# Designing a minibinder for a Poseidonibacter lekithochrous response regulator

The target is a response regulator from Poseidonibacter lekithochrous, possibly just one domain of it.

Target sequence: MRIMIVDDSKVARLGVKKSLPANMIEINDIEFASNGQEAVDKYKNNKFDLIFMDLTMPIKNGYEATKEISSHDKDSYIIVITADIQNKGLSLARENGARDVIKKPIDPSKLNHVLVDFFKNREKQNG

Starting binder sequence: SEESEEEEEKRSGDIIIFILDVLRDRIKSDPRLKRELREILEEPGDPDEAFEAVVKLAESRPSLKEIAELMKGIKKSSRKKFLRKLRKFVEQ

Predicted structure:
Amino acid sequence: MRIMIVDDSKVARLGVKKSLPANMIEINDIEFASNGQEAVDKYKNNKFDLIFMDLTMPIKNGYEATKEISSHDKDSYIIVITADIQNKGLSLARENGARDVIKKPIDPSKLNHVLVDFFKNREKQNG
Amino acid sequence: SEESEEEEEKRSGDIIIFILDVLRDRIKSDPRLKRELREILEEPGDPDEAFEAVVKLAESRPSLKEIAELMKGIKKSSRKKFLRKLRKFVEQ
Repeated sequence: MRIMIVDDSKVARLGVKKSLPANMIEINDIEFASNGQEAVDKYKNNKFDLIFMDLTMPIKNGYEATKEISSHDKDSYIIVITADIQNKGLSLARENGARDVIKKPIDPSKLNHVLVDFFKNREKQNG
Repeated sequence: SEESEEEEEKRSGDIIIFILDVLRDRIKSDPRLKRELREILEEPGDPDEAFEAVVKLAESRPSLKEIAELMKGIKKSSRKKFLRKLRKFVEQ
């Protein structure tokens, strides 16, 4: 399974990685992107099963990247992670194709909830 | 879809690993859950009955209700292995 963590902060990217279940870290390919354009380019080069996407980034923000990736691949699975508390921003992320939104700060409990939904979705997708 | 069986086996393995990780973390923070799981898993017997008892125990806890739904998708052929791995988390 290939996972991309997208945030312009190295500390934030490592924080998301550390909040993942330990065995998911060990058995999966985890890649980073530091802005929305890098995330889009990496996805188009070789798709990912799961994306964690921050919204506020230079060059291309997370709203734009989410929209572009989800338009490119309808099966993309993007979890937005944001400090932004405005309801309009949360609604826009979902309209752009985010499967869920997590409010910072991140912890294992918040991640486990969205990972349950991810695995339920993954179980349904193949026949 | 000839690749479907290999992909299904990988997905089943990924799901089982995720479930076990969540349960291990909860057992560390919930001594009552640990004791109740140990009581189920110490008894020799039908692995399907033990598995169903574990699912019912998880369903009884709001924080594990969603995990219990994923557990119901574990194939019968994988239940013994799942229970064997889970038993290690409740041993002293």

Every structure and effect below is computed, and none has been confirmed by experiment.

## 1. Position 32

What does p.Arg32Lys do in the binder's second helix?

Predicted binding is essentially unchanged, so the starting sequence remains the working design. Neither version settles reliably on the target, leaving no contacts to compare for this exchange of positively charged side chains.

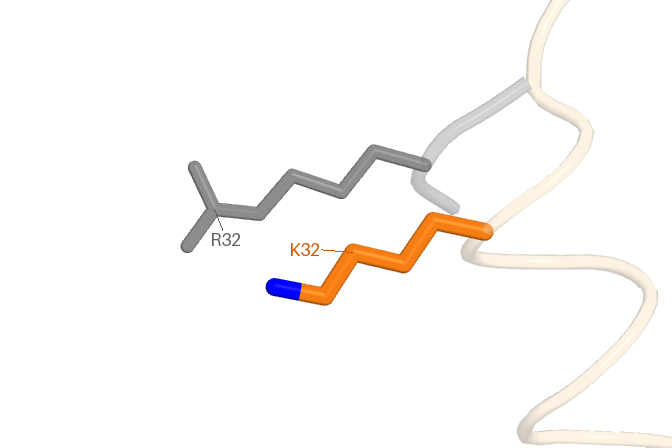
The p.Arg32Lys site, with no target residue near enough to draw; close-ups show old side chains in gray, new ones in orange and target residues in blue. Dashes in these pictures mark polar contacts in a single prediction; the discussion ignores those that don't recur across predictions.

## 2. Position 73

How does p.Gly73Tyr, in the fourth helix, affect the design?

The mutant is predicted to bind far more tightly and becomes the working design. The binder now has a well-defined placement, with Tyr73 resting against the target's Glu123. The ring probably supplies packing surface that glycine lacks, and replacing a flexible glycine may also steady the helix.

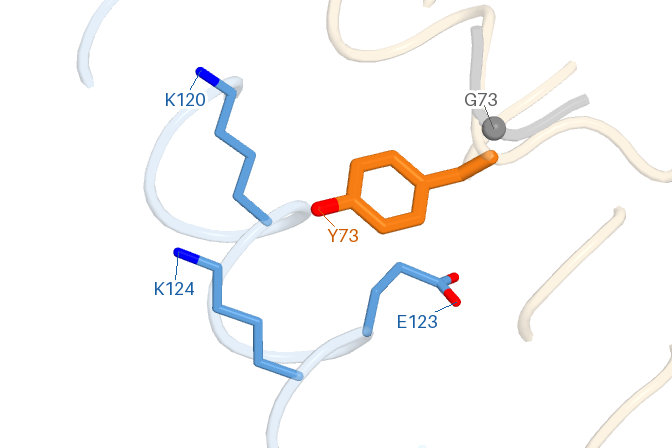
The p.Gly73Tyr substitution with target Lys120, Glu123 and Lys124.

## 3. Position 18

What follows from p.Phe18Asp in the first helix?

It is computed to be highly unfavorable and is dropped. Binder Phe18 lies against a nonpolar patch formed by target Pro21, Leu115, Val116 and Phe119, whereas the mutant has no dependable binding position. Aspartate likely covers too little of this patch, and its charge would be costly to bury.

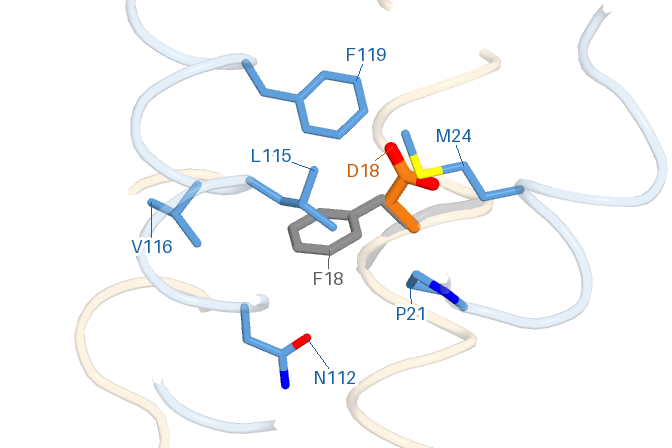
The p.Phe18Asp mutant laid onto the earlier design's pose, with target Pro21, Leu115, Val116 and Phe119.

## 4. Position 18

How does p.Phe18Tyr compare with the working design?

Predicted binding is much weaker, so phenylalanine stays. Tyr18 still meets target Pro21, Leu115 and Phe119 and hydrogen-bonds to the Asn112 backbone, but it leaves Val116. Elsewhere, binder Glu69 gains packing against target Lys120, while binder Arg11 loses its salt bridge to target Glu123. Accommodating the hydroxyl may shift the interface at a cost the new hydrogen bond cannot repay.

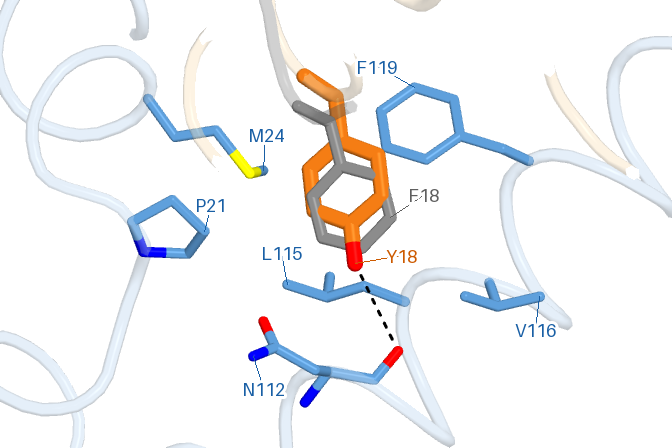
The p.Phe18Tyr substitution with target Pro21, Asn112, Leu115, Val116 and Phe119.

## 5. Positions 11, 21, 69 and 70

What happens with p.Arg11Thr/p.Asp21Ser/p.Glu69Leu/p.Leu70Met, spread over the first and fourth helices?

The combination is predicted to be very harmful and is set aside. It replaces the binder's salt-bridge partners for target Glu123 (Arg11) and Lys120 (Glu69), along with Asp21, which hydrogen-bonds to target Asn23, and Leu70, which covers target Val116 and Phe119. No reliable complex emerges. Losing charge pairs is a plausible cause, but no single substitution can be blamed.

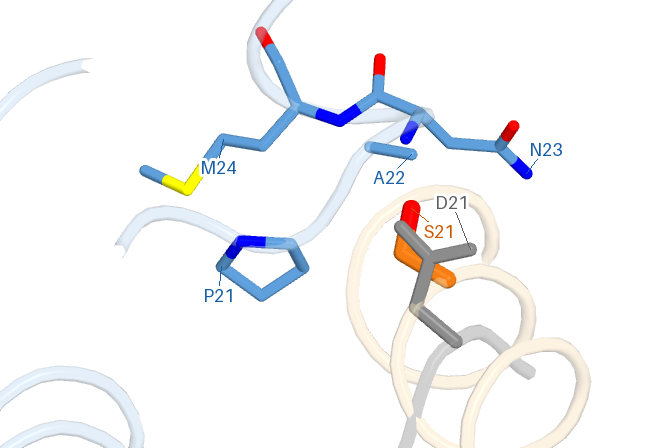
The p.Asp21Ser substitution in this mutant, with target Pro21, Ala22, Asn23 and Met24.

## 6. Position 15

What is the effect of p.Ile15Met in the first helix?

This mutant is predicted to bind more tightly and takes over as the working design. Both side chains contact target Phe119 and Glu123, so the contacts alone do not explain the gain. Unbranched, flexible methionine may fit that surface more closely.

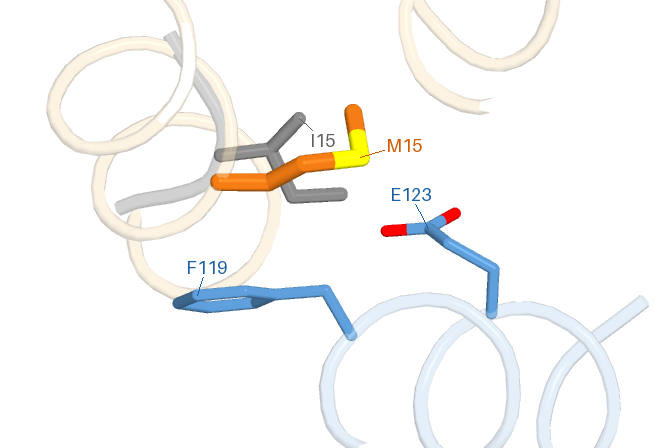
The p.Ile15Met substitution with target Phe119 and Glu123.

## 7. Position 21

What does p.Asp21Ser do on its own?

It is predicted to be harmless, with no clear gain, and Asp21 stays. Binder Ser21 keeps contact with target Pro21 and a hydrogen bond to Asn23, while giving up the bond to that residue's backbone and the packing against it. A negative charge seems unnecessary here.

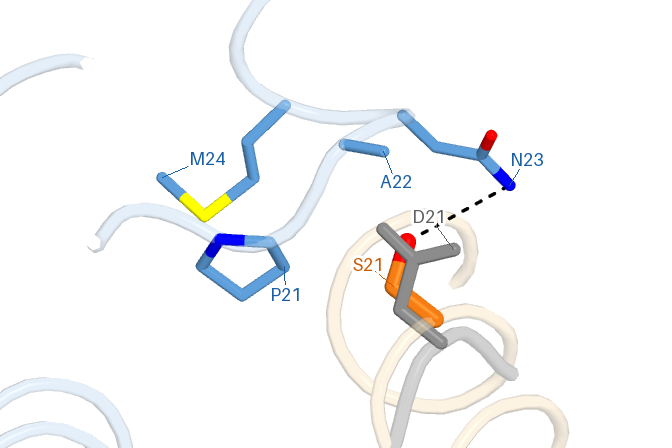
The lone p.Asp21Ser substitution with target Pro21, Ala22, Asn23 and Met24.

## 8. Position 42

Does p.Glu42Asn, in the second helix, alter the outcome?

Computed binding hardly moves, and the working design stands. Neither side chain makes lasting contact with the target, which probably explains why removing the charge matters so little.

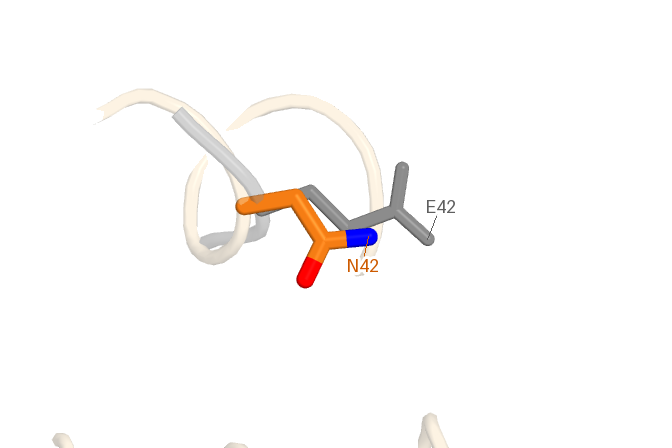
The p.Glu42Asn site, with no target residue near enough to draw.

## 9. Position 18

How does the binder respond to p.Phe18Thr?

The mutant is predicted to bind far more weakly and is discarded. In the working design, Phe18 spans target Pro21, Met24, Leu115, Val116 and Phe119; with threonine, the binder's placement becomes uncertain. Like aspartate and tyrosine, threonine brings a polar group to a greasy site, and it is probably also too small.

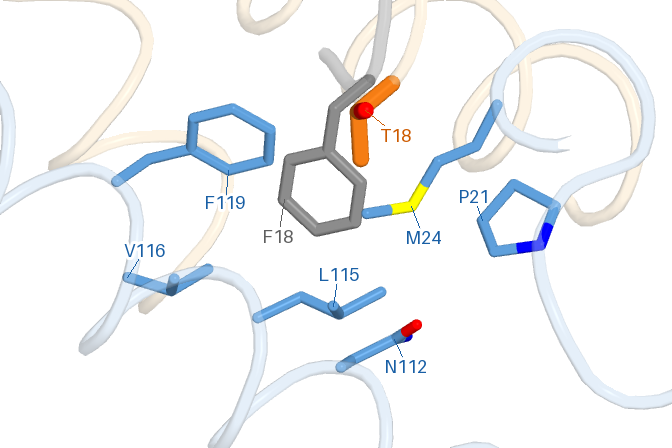
The p.Phe18Thr substitution with target Pro21, Met24, Leu115, Val116 and Phe119.

## 10. Position 17

What comes of p.Ile17Tyr in the first helix?

The substitution is computed to be neutral and is not adopted. Tyrosine lies against target Asn23 and Ile27 just as isoleucine does, suggesting a site with room for a ring but no reward for it.

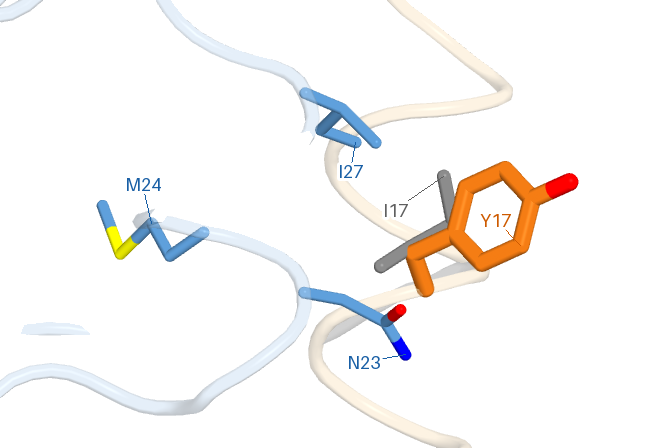
The p.Ile17Tyr substitution with target Asn23, Met24 and Ile27.

## 11. Positions 3, 10, 21 and 90

How does p.Glu3Leu/p.Lys10Arg/p.Asp21Ser/p.Val90Ile fare?

Predicted binding is stronger, and all four substitutions enter the working design. Leu3, in a binder loop, packs against target Asn126, which glutamate only grazed. Ser21 rests on target Asn23 without aspartate's hydrogen bonds, and binder Arg24 now bonds to that asparagine. Arg10 in the first helix and Ile90 in the fifth make no persistent target contact.

Binder Arg11 also loses its Glu123 salt bridge and Asn126 packing, and sits near the target's like-charged Arg122. Packing by Leu3 may help offset this, but the gain belongs to the set; only p.Asp21Ser has been tested alone, with no clear effect.

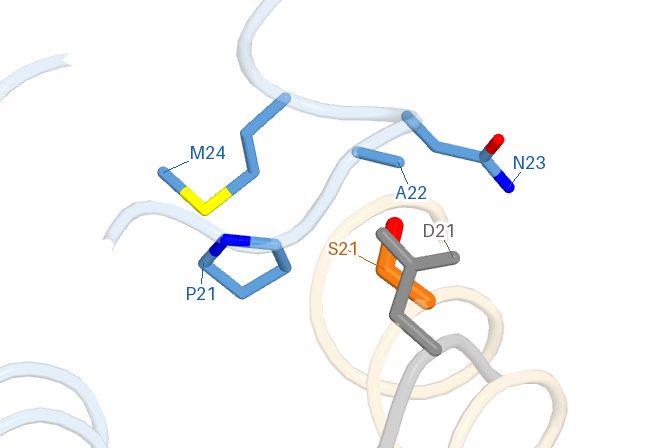
The p.Asp21Ser substitution in this combination, with target Pro21, Ala22, Asn23 and Met24.

## 12. Positions 8, 11, 18 and 66

What results from p.Glu8Tyr/p.Arg11Val/p.Phe18Tyr/p.Glu66Trp, in the first and fourth helices?

The set is computed to be strongly unfavorable and is rejected. No dependable complex is modelled. Binder Glu8 only brushed target Asn126, but Arg11 hydrogen-bonded to target Gln125, and Glu66 to target His113. Since p.Phe18Tyr is very harmful alone in an earlier prediction, it may be enough to explain the loss.

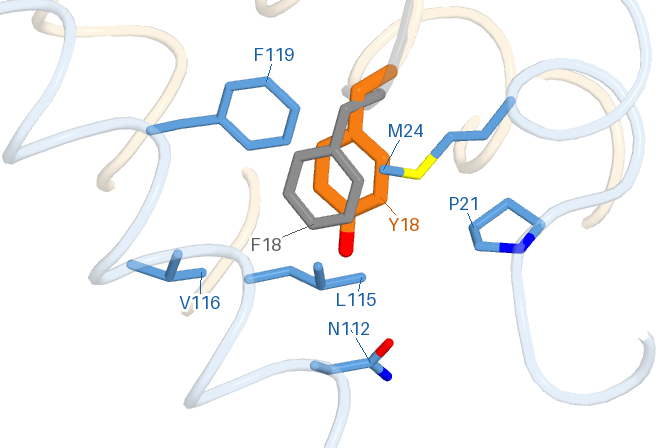
The p.Phe18Tyr substitution in this mutant, with target Pro21, Met24, Leu115, Val116 and Phe119.

## 13. Position 52

What does the charge reversal p.Glu52Arg do in the third helix?

Predicted binding stays about level, so Glu52 is retained. Neither residue engages the target steadily, and charge at this position appears to matter little.

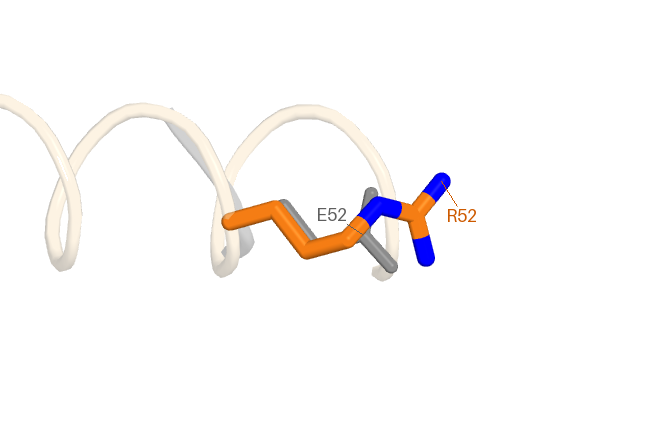
The p.Glu52Arg site, with no target residue near enough to draw.

## 14. Position 85

Does p.Lys85Thr, in the fifth helix, make a difference?

It is predicted to be neither helpful nor harmful, and the working design is unchanged. Neither side chain holds a contact with the target. Binder Ser21 picks up a hydrogen bond to the backbone of target Met24, without evident benefit.

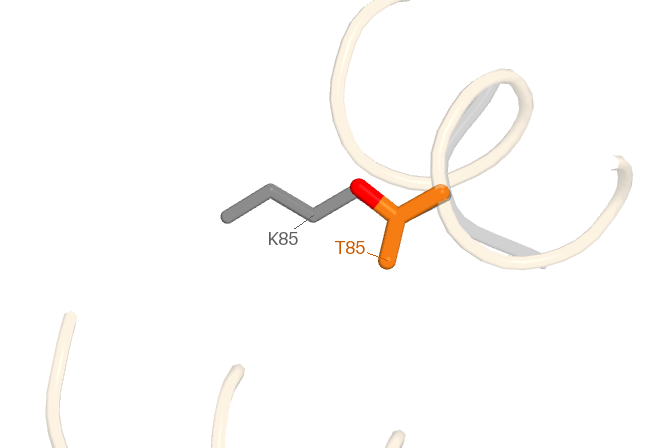
The p.Lys85Thr site, with no target residue near enough to draw.

## 15. Positions 14, 18, 66 and 67

What is the outcome of p.Asp14Glu/p.Phe18Leu/p.Glu66Leu/p.Ile67Met?

The mutant is predicted to bind much more weakly and is not kept. Binder Glu14 preserves the contact with target Met1 and the salt bridge to Arg122. Leu18, though, reaches only target Pro21 and Phe119, abandoning Met24, Leu115 and Val116. Leu66 touches target His113 but loses the hydrogen bond to it and the packing on Val116, while Met67 loses a marginal Val116 contact.

Binder Tyr73 gains contact with target Lys120. Poorer coverage of the nonpolar patch is a likely reason for the decline, although the individual effects cannot be separated.

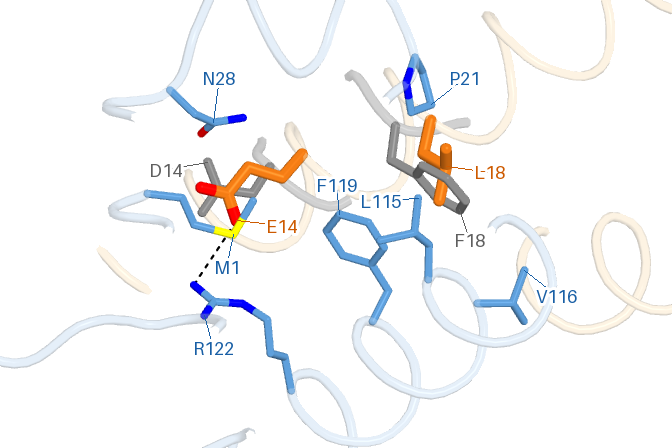
The p.Phe18Leu/p.Asp14Glu substitutions with target Met1, Pro21, Leu115, Val116, Phe119 and Arg122.

## 16. Position 11

What happens with the charge reversal p.Arg11Asp in the first helix?

Predicted binding is weaker, so arginine remains. Despite their shared charge, binder Arg11 packs against target Arg122, and it also hydrogen-bonds to Gln125. Aspartate might seem a natural partner for Arg122, yet it makes no stable target contact, probably because it is too short. New packing of binder Asp14 on target Phe119 does not make up the difference.

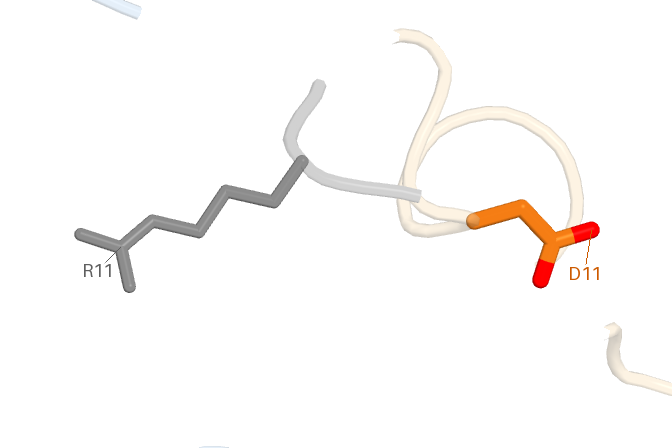
The p.Arg11Asp site, with the old binder laid onto the new pose and no target residue near enough to draw.

## 17. Position 17

How does p.Ile17Val affect the design?

It is predicted to be harmless but offers no advantage, and Ile17 stays. Valine still reaches target Asn23 and Ile27. Together with the tyrosine result, this suggests that the position tolerates a range of sizes.

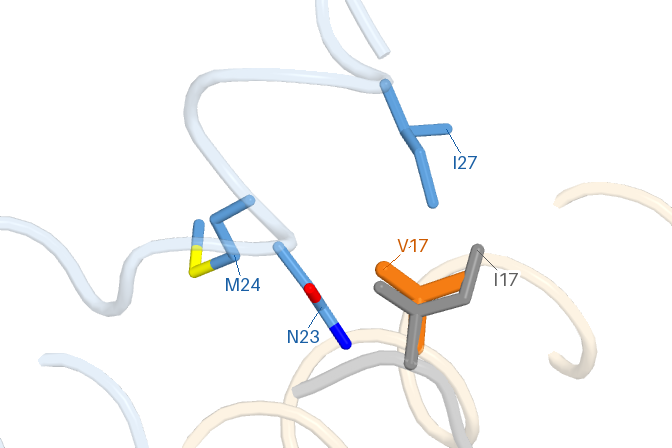
The p.Ile17Val substitution with target Asn23, Met24 and Ile27.

## 18. Positions 3, 14, 15 and 21

What does p.Leu3Gly/p.Asp14Gln/p.Met15Tyr/p.Ser21Thr do?

The combination is computed to be very unfavorable, leaving the working design in place. Binder Gly3 loses target Asn126. Gln14 keeps target Met1, adds Ile27 and hydrogen-bonds to Asn28, but forfeits the Arg122 salt bridge. Tyr15 retains target Phe119 and Glu123, while Thr21 touches target Pro21 and bonds to Asn23.

Elsewhere, binder Phe18 parts from target Met24, and binder Arg24 loses its bond to target Asn23. The lost charge pair and packing may outweigh the new contacts, but no substitution is isolated.

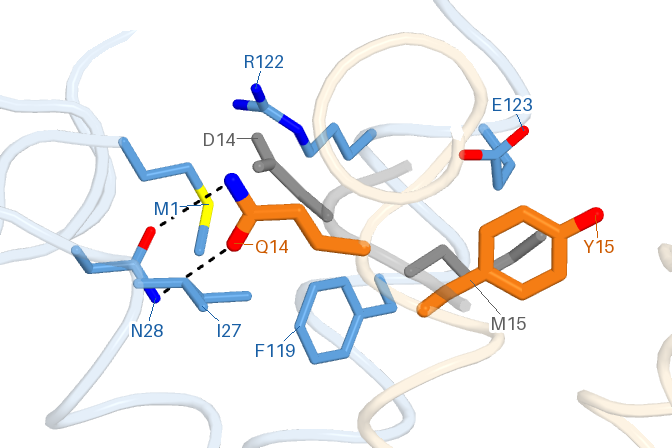
The p.Asp14Gln/p.Met15Tyr substitutions with target Met1, Ile27, Asn28, Phe119, Arg122 and Glu123.

## The resulting design

The best design overall is mutant 11, which carries p.Glu3Leu/p.Lys10Arg/p.Ile15Met/p.Asp21Ser/p.Gly73Tyr/p.Val90Ile relative to the start. It is predicted to bind far more tightly than the starting binder, through a confidently modelled interface.

Final binder sequence: SELSEEEEERRSGDMIIFILSVLRDRIKSDPRLKRELREILEEPGDPDEAFEAVVKLAESRPSLKEIAELMKYIKKSSRKKFLRKLRKFIEQ

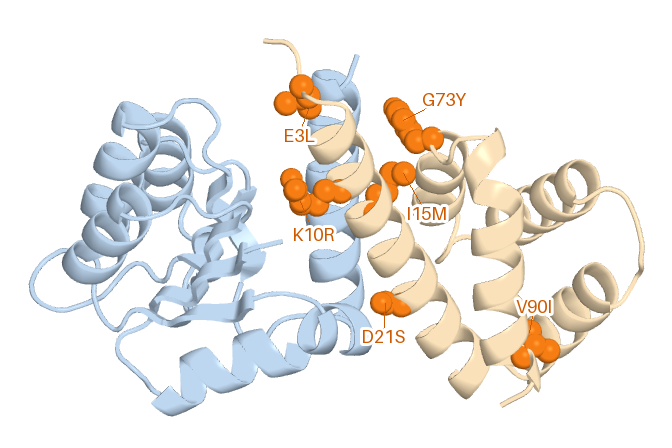
The whole final complex, with the target in pale blue, the binder in pale orange and side chains that differ from the start as orange spheres.

## What this target wants from a binder

The predictions favor an interface carried by the binder's first and fourth helices. At its center, Phe18 covers target Pro21, Met24, Leu115, Val116 and Phe119, with binder Leu70 also on Val116 and Phe119. Beside target Glu123, they favor tyrosine over glycine at binder position 73 and methionine over isoleucine at 15.

Around this core, they favor long Arg11 reaching target Arg122 and Gln125. The modelled interface also pairs binder Asp14 with target Arg122, Glu69 with Lys120, Glu66 with His113 and Leu3 with Asn126, though none of these binder positions is varied alone. Positions 17 and 21 accept the alternatives tried singly, as do the noncontacting positions 42, 52 and 85.

The predictions argue against polar or small replacements for Phe18, even tyrosine, and against aspartate at position 11. Every combination that removes a binder salt-bridging side chain also fares badly, so those charges are best left in place.